Designing a nanobody against a peptide-methionine (R)-S-oxide reductase

A surface that mixes charged and oily side chains sets a binder two tasks at once: it must cover the nonpolar groups without leaving buried charges or backbone polar groups unpartnered. The site considered here is such a surface, formed by strands, a short helix and a loop. It belongs to a peptide-methionine (R)-S-oxide reductase from Actinomycetota, and the binder is a nanobody. All structures and changes in binding come from computation, not experiment.

The target sequence is: MNTTTSGVYRCRACNADLFRSDAKFDSHCGWPSFYQPSDRDNVILREDRGLGTIRTEVLCGTCGSHLGHVFDDAPQTPTGDRYCINSVSLMLDGQD

The starting nanobody is: QVQLVESGGGLAQAGGSLRLSCAASGRTSSIYIDAWFRQPPGKEREFVAAGIRSSGNTYYADSVKGRFTISRDNAKNTVYLQMNSLKPEDTAVYYCAASTRRHTLLEKDMNYWGQGTQVTVSS

Modelled complex:
């Protein structure tokens, strides 16, 4: 995906506004990473005990689609958070 | 203050059903999320189900999806957990919980808790 401009990342399933490109950063995890959603209420957090570990799952606040996970391990960012989001769950506004 | 009181627990056979109730009283207008958690014997408390009051959206742990249903009766200020196709591993103390926050189903973010009701499922 060519993303040389600022934009809005939307839920692929329901087109809800989820993340902004200016909150995107390189975390070297292989997935798009954001330090915050566009609005705190645009996502829902829940506990995920899958694979024998405890993680915090991020869901689309509108449709409930699984987006990825959030970690509090990014102190270099303004929020200290790392939303590690599956790129197949997102759509950059203006892309077909 | 919000007070939550569970009822409807007890002994069930595998394959059977139970319906738990959680009656809420007090300043319940501030609640956005109703939830159920459970604590199996010797294990940590775990998420079971939640409902978002404003949207009606529901969320379930994978282990109960398709078998359990959360619902709410607004007139009675009561939340239910319908538990079908019960298994011995569903044996636990079940807790209802409520949150005044809209964006999180995390246990640590729940503001109010019931006392718990025992569910025991025999094989």
């Amino acid at each position: 995906m060519n993303t040389t401009t600022s934009g809005v990342y939307r839920c692929r399933a329901c087109n809800a506004d989820l993340f902004r490109s200016d909150a995107k950063f390189d975390s070297h995890c292989g997935w798009p990473s954001f330090y915050q959603p566009s609005d705190r209420d645009n996502v829902i957090l829940r506990e995920d005990r899958g694979l024998g570990t405890i993680r915090t799952e991020v869901l689309c606040g509108t449709c409930g689609s699984h987006l990825g996970h959030v970690f509090d391990d990014a102190p270099q960012t303004p929020t200290g958070d790392r939303y590690c989001i599956n790129s197949v769950s997102l759509m950059l506004d203006g892309q077909d | 203050q919000v007070q939550l009181v569970e009822s409807g627990g007890g002994l069930a056979q595998a394959g059977g059903s139970l319906r738990l109730s959680c009656a809420a009283s007090g300043r319940t207008s501030s609640i956005y999320i109703d939830a159920w958690f459970r604590q199996p014997p010797g294990k940590e408390r775990e998420f079971v189900a939640a409902g978002i009051r404003s949207s009606g959206n529901t969320y379930y742990a994978d282990s109960v999806k398709g078998r359990f249903t959360i619902s709410r009766d607004n007139a009675k200020n009561t939340v239910y957990l319908q538990m079908n196709s019960l298994k011995p591993e569903d044996t636990a103390v079940y807790y209802c919980a409520a949150s005044t926050r809209r964006h999180t189903l995390l246990e640590k973010d729940m503001n109010y808790w019931g006392q718990g009701t025992q569910v025991t499922v025999s094989s």

Residues are numbered sequentially along each chain, without an antibody numbering scheme. In the starting model, His103 and Leu105 of the nanobody's CDR3 loop form backbone hydrogen bonds with the target's Leu45. Beside them, Arg102 makes a salt bridge with the target's Asp41, and Leu106 lies across the target's Leu45, Arg46, Glu47 and Thr56. CDR2 reaches the target's Ile44, Leu59 and Thr62. Each round alters the template, meaning the best design so far, and is judged against it.

Round 1 changes arginine 102 to histidine and leucine 105 to valine, and the variant is predicted to bind worse. It cannot be placed reliably on the target, so its contacts are unknown. Histidine is shorter than arginine and mostly neutral, a weak partner for the target's Asp41, while valine may not reach the target's Ile44 as leucine does. Either substitution could be responsible, and the starting design remains the template.

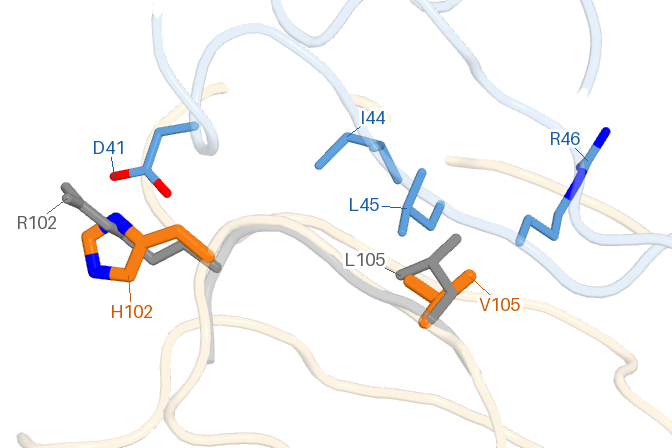
Arginine 102 to histidine and leucine 105 to valine near the target's Asp41, Ile44 and Leu45, with old side chains in gray, new ones in orange and target residues in blue. Only one of the repeated predictions is pictured each time, with dashes for its possible hydrogen bonds; the discussion ignores those that don't recur across predictions.

Round 2 combines asparagine 57 to leucine, histidine 103 to tryptophan and threonine 104 to serine, which together are expected to help. In CDR2, Leu57 gives up a hydrogen bond to the backbone of the target's Thr62 and rests against its Cys63. Trp103 loses histidine's hydrogen bond to the target's Arg40 but covers both Arg40 and Leu45, keeping the backbone bond. Ser104, like threonine, only grazes Leu45. Elsewhere, the nanobody's Glu44 loses a salt bridge to the target's Arg49, and its Tyr59 leaves the target's Ile44. New nonpolar contact may outweigh these losses, though no single substitution can be credited. All three enter the template.

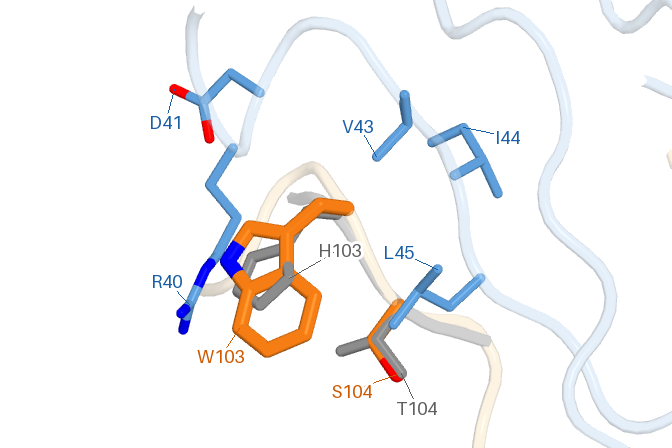
Histidine 103 to tryptophan and threonine 104 to serine, with the target's Arg40, Ile44 and Leu45.

In round 3, leucine 57 to asparagine, tryptophan 103 to arginine and serine 104 to valine give a much poorer predicted binder. No dependable binding arrangement emerges. Asparagine was compatible with docking in the starting design, so suspicion falls more on the other two, particularly Arg103, which would bring a positive charge close to the target's Arg40. The template is unchanged.

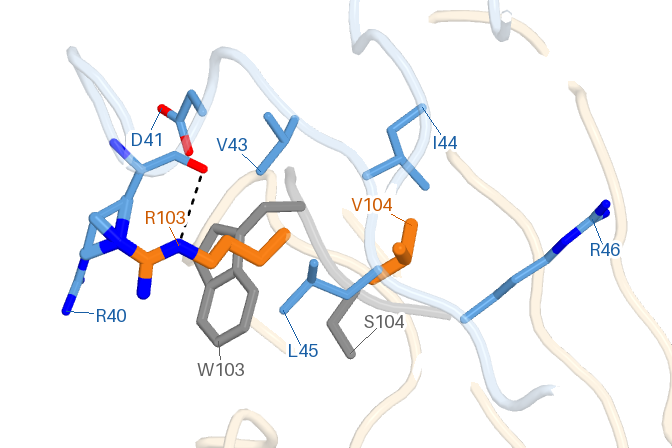
Tryptophan 103 to arginine and serine 104 to valine, with the target's Arg40, Asp41 and Leu45.

Round 4 takes arginine 102 to tyrosine and leucine 106 to serine, and is expected to hurt greatly. The model leaves the nanobody's position uncertain. Tyrosine cannot form a salt bridge with the target's Asp41, and serine is probably too small and polar to replace leucine against the target's Arg46, Glu47 and Thr56. Neither substitution is kept.

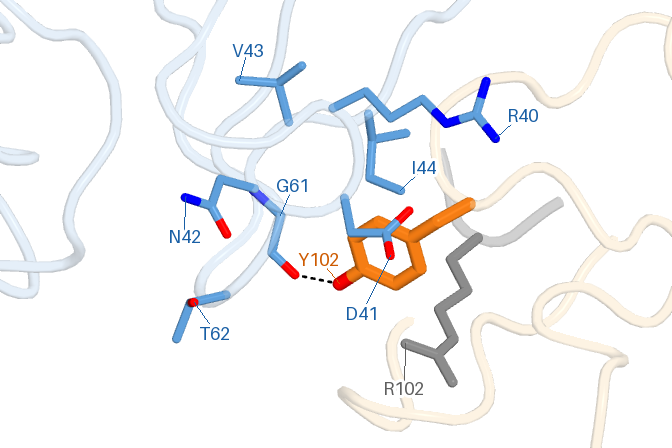
Arginine 102 to tyrosine, with the target's Arg40, Asp41 and Asn42.

Round 5 changes tryptophan 103 to methionine and lysine 108 to arginine, producing a better predicted binder. Met103 retains the backbone bond to the target's Leu45, but its side chain lies against Asp41 and Ile44 rather than Arg40 and Leu45. Arg108 brushes the target's Thr56, where lysine had no lasting contact. The nanobody's Ile52 and Tyr59 both settle against the target's Ile44, and its Glu44 regains the salt bridge to Arg49. A slender, flexible methionine may let the loops close around Ile44, although a contribution from Arg108 cannot be excluded. Both substitutions are carried forward.

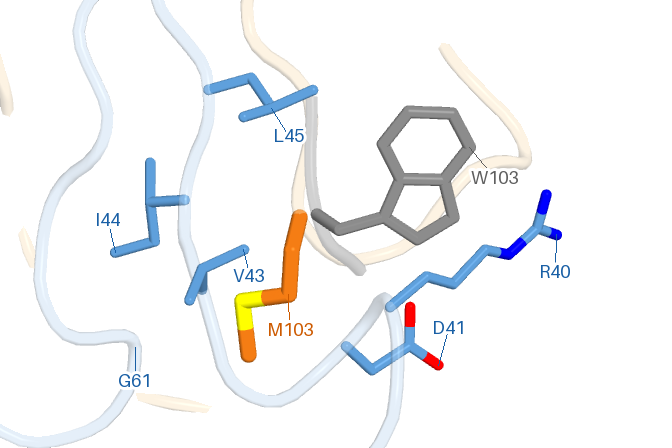
Tryptophan 103 to methionine, with the target's Arg40, Asp41, Ile44 and Leu45.

With tyrosine 32 to lysine alone, the round 6 variant is predicted to bind far worse. Neither side chain at this CDR1 position touches the target consistently, yet the nanobody's Ile52 loses its contact with the target's Ile44. The effect may be indirect, with the aromatic ring helping to support the binding loops. Tyrosine stays.

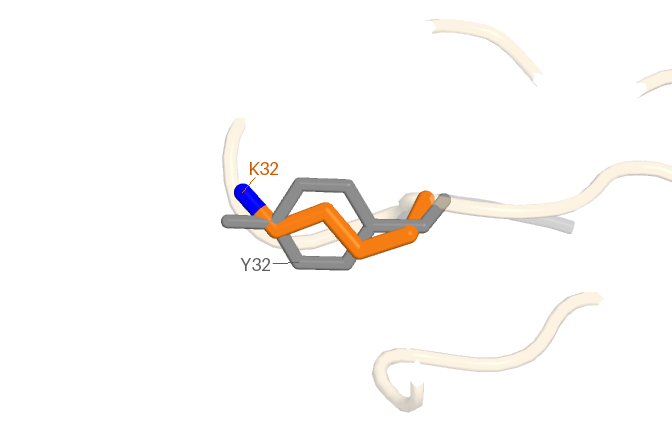
Tyrosine 32 to lysine, with no target residue near enough to be drawn.

Round 7 pairs isoleucine 52 to valine with leucine 106 to phenylalanine, and the result is a far poorer predicted binder. Its placement on the target is unresolved. Both substitutions preserve nonpolar character but alter shape: valine may fall short of the target's Ile44, and a rigid ring may not fit where leucine lies between the target's Leu45 and Thr56. The pair is discarded.

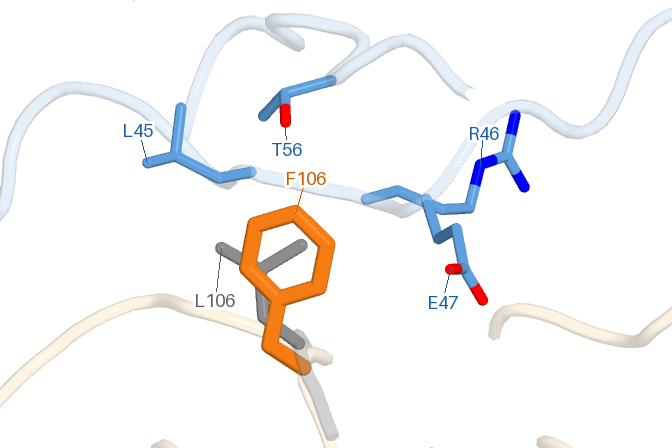
Leucine 106 to phenylalanine, with the target's Leu45, Arg46, Glu47 and Thr56.

Round 8 changes serine 55 to asparagine, which is expected to help. Serine at this CDR2 position makes no persistent contact, whereas the longer asparagine forms a hydrogen bond to the backbone of the target's Gly61. Glycine has no side chain to shield its backbone, making it an accessible partner for an amide. Because the substitution stands alone, the gain belongs to it, probably through this bond. Asn55 joins the template.

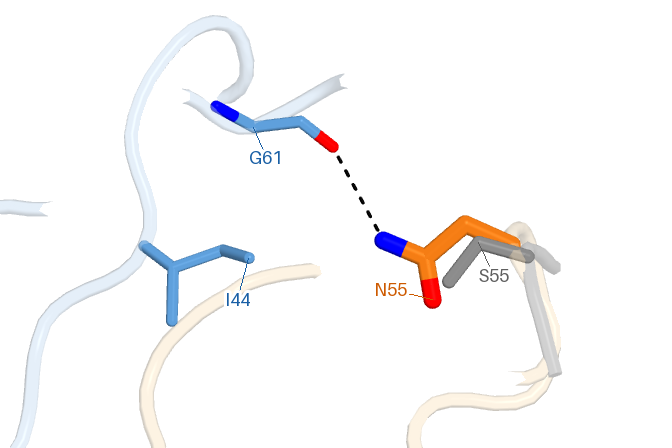
Serine 55 to asparagine, with the target's Ile44 and Gly61.

In round 9, leucine 105 to glycine and leucine 106 to serine are expected to hurt severely. The variant finds no well-defined position on the target. In the template, Leu105 bonds to the backbone of the target's Leu45 and leans on Arg46, with Leu106 covering the adjoining surface. The substitutions strip away both nonpolar side chains, and glycine may also loosen the backbone that makes the bond. Both leucines are retained.

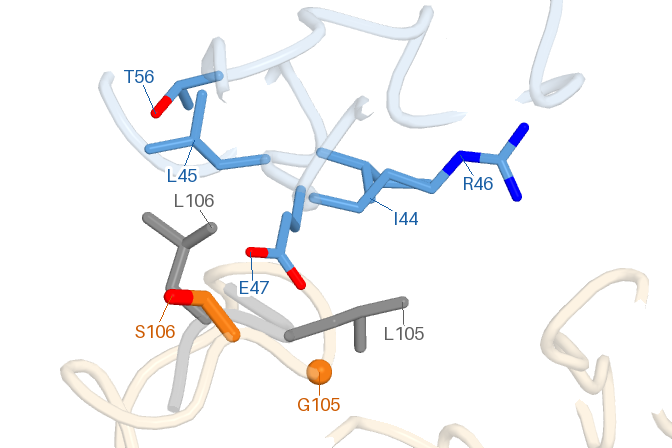
Leucine 105 to glycine and leucine 106 to serine, overlaid on the earlier design's pose beside the target's Leu45, Arg46, Glu47 and Thr56.

Round 10 introduces tyrosine 59 to tryptophan and leucine 106 to alanine, and this variant is predicted to bind much worse. Its contacts cannot be assigned with confidence. The template's Tyr59 lies against the target's Arg46 and Leu59, where a larger ring might be crowded, while alanine would leave most of Leu106's patch uncovered. The template stands.

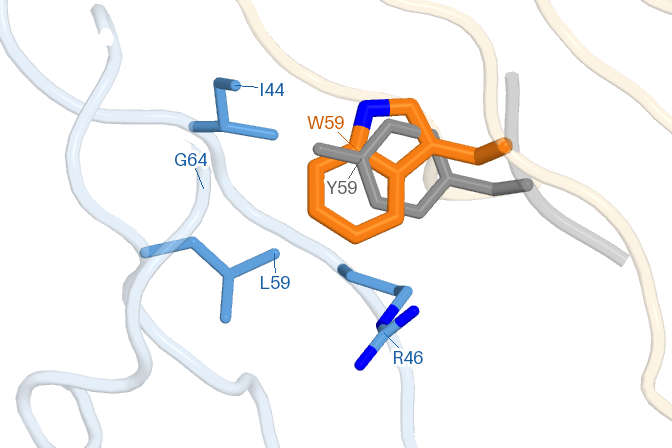
Tyrosine 59 to tryptophan, with the target's Ile44, Arg46 and Leu59.

Round 11 tests tyrosine 32 to lysine on the template that now carries Asn55, and the variant is a poorer predicted binder. The penalty is smaller than in round 6. Neither residue holds a contact with the target, so the interface does not explain the result. Tyr32 is kept.

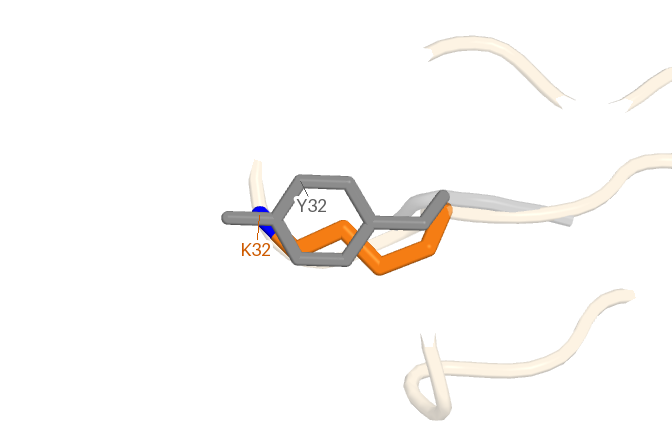
Tyrosine 32 to lysine, shown without target residues because none lies close by.

Round 12 makes three substitutions, tyrosine 59 to alanine, leucine 105 to isoleucine and arginine 108 to serine, and yields a much poorer predicted binder. Ile105 preserves leucine's contacts with the target's Leu45 and Arg46, and Ser108 gives up only a light touch on Thr56. Ala59, however, loses the target's Leu59 and scarcely reaches Arg46, making the missing ring the likeliest cause. New contacts from the nanobody's Leu57 to the target's Thr62, and from Met103 to Gly61, do not compensate. None of the three is adopted.

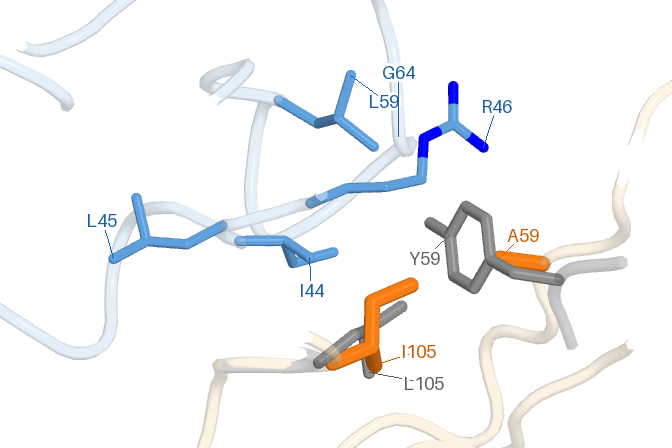
Tyrosine 59 to alanine and leucine 105 to isoleucine, with the target's Leu45, Arg46 and Leu59.

Arginine 102 to tyrosine, serine 104 to histidine and leucine 106 to asparagine make up round 13, and are expected to hurt badly. No credible docked arrangement results. The variant removes the charge facing the target's Asp41, adds bulk near its Leu45 and puts a polar amide where leucine provided nonpolar cover. These effects cannot be separated, and the template is left as it is.

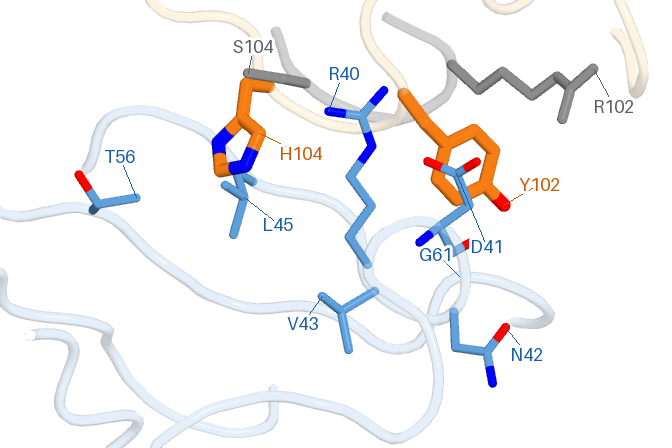
Arginine 102 to tyrosine and serine 104 to histidine, with the target's Arg40, Asp41 and Leu45.

Round 14 changes only arginine 102 to glutamate, and the nanobody is predicted to bind far worse. The salt bridge with the target's Asp41 gives way to two negative charges close together. The nanobody's Tyr59 gains a contact with the target's Gly64, but the loss of attraction and the added repulsion appear to dominate. Arg102 remains.

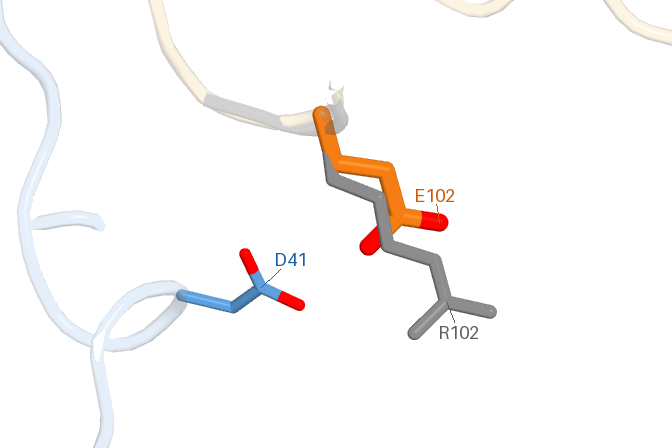
Arginine 102 to glutamate, with the target's Asp41.

In round 15, methionine 103 to tyrosine is expected to hurt substantially. Tyr103 keeps the backbone bond to the target's Leu45 and both touches and hydrogen-bonds to Arg40, much as the original histidine did. In exchange, it gives up methionine's contacts with the target's Asp41 and Ile44. An extra hydrogen bond is thus no guarantee of improvement, and the fit against Ile44 seems to be worth more. Methionine stays in the template.

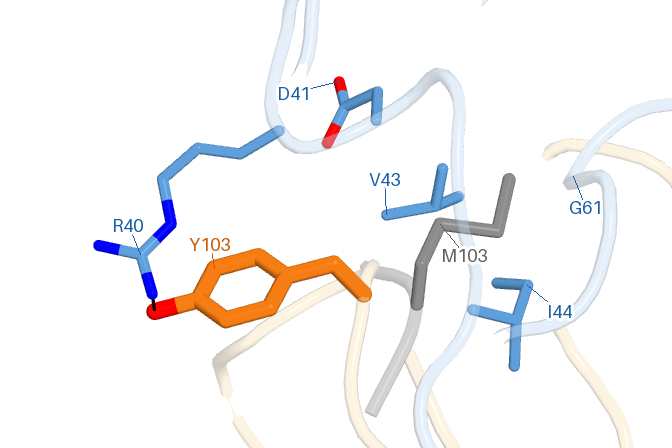
Methionine 103 to tyrosine, with the target's Arg40, Asp41 and Ile44.

Round 16 combines asparagine 55 to proline, leucine 57 to methionine and serine 104 to asparagine, giving a far poorer predicted binder. The complex is too uncertain to show new contacts. In this template, Leu57 only skims the target's Ile44 and the stretch from Thr62 to Gly64, and Ser104 is similarly peripheral. Proline is a plausible cause, since it removes the amide that bonds to the target's Gly61 and may distort CDR2. The substitutions are set aside.

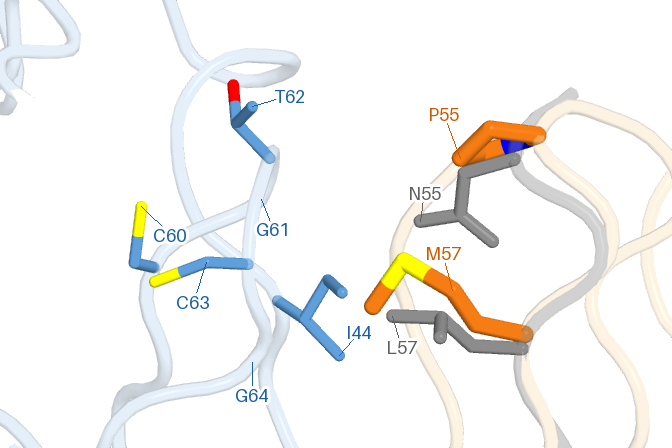
Asparagine 55 to proline and leucine 57 to methionine, with the target's Ile44, Gly61, Thr62 and Cys63.

Round 17 changes arginine 102 to tyrosine and leucine 105 to threonine, and the variant is predicted to bind much worse. Tyr102 lies against the target's Arg40, and the salt bridge to Asp41 is gone. Thr105 adds a hydrogen bond to the backbone of the target's Leu45 but no longer rests on Arg46, while neighbouring Leu106 loses Leu45 and Thr56. The nanobody's Tyr32 now touches and hydrogen-bonds to the target's Asp41, and Leu57 meets Cys63, but these gains apparently cannot offset a weakened CDR3. Neither substitution is retained.

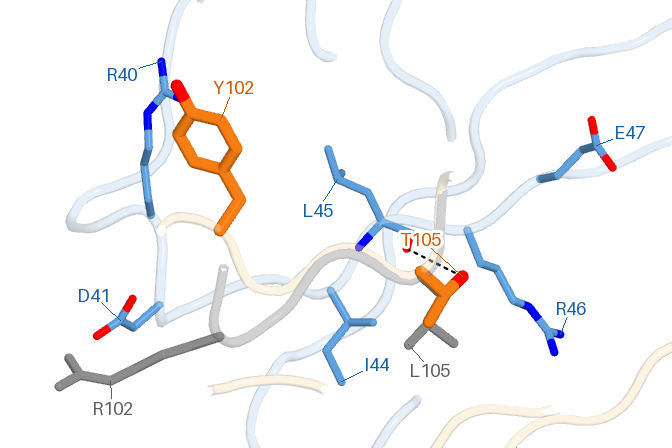
Arginine 102 to tyrosine and leucine 105 to threonine, with the target's Arg40, Asp41, Leu45 and Arg46.

The best design overall is the template from round 8, which differs from the start in carrying Asn55, Leu57, Met103, Ser104 and Arg108. It is predicted to bind far better than the starting nanobody, although confidence in its modelled interface is only moderate, and its Arg101 sits near the like-charged Arg40 of the target.

Its sequence is: QVQLVESGGGLAQAGGSLRLSCAASGRTSSIYIDAWFRQPPGKEREFVAAGIRSNGLTYYADSVKGRFTISRDNAKNTVYLQMNSLKPEDTAVYYCAASTRRMSLLERDMNYWGQGTQVTVSS

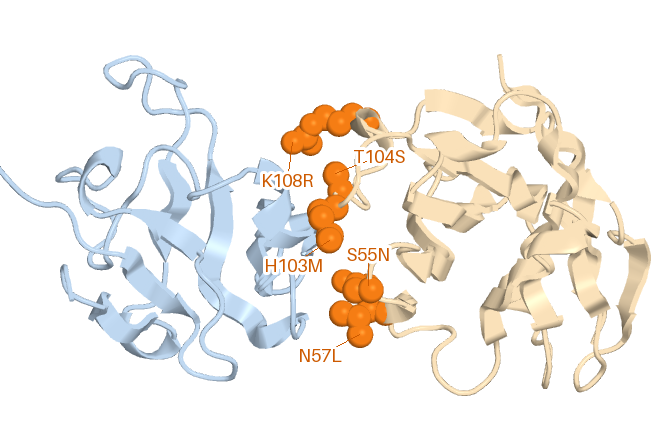
The whole final complex, with the target in pale blue, the nanobody in pale orange and side chains that differ from the start as orange spheres.

For this target, the predictions favor a CDR3 whose backbone pairs with the target's Leu45 through positions 103 and 105. Around that anchor, they favor arginine at 102 to meet the target's Asp41, a flexible nonpolar methionine at 103 against its Ile44, and leucines at 105 and 106 over the surface from Leu45 to Glu47 and Thr56. The case for the leucines is less direct, because neither is ever changed alone. In CDR2, the preferred side chains are isoleucine at 52 against the target's Ile44, asparagine at 55 for the Gly61 backbone, and tyrosine at 59 against the target's Arg46 and Leu59. The predictions argue against a negative charge at 102, tyrosine at 103 and lysine in place of Tyr32 and, more tentatively, against losing the charge at 102, removing the ring at 59, or placing a small, polar or aromatic residue at 106.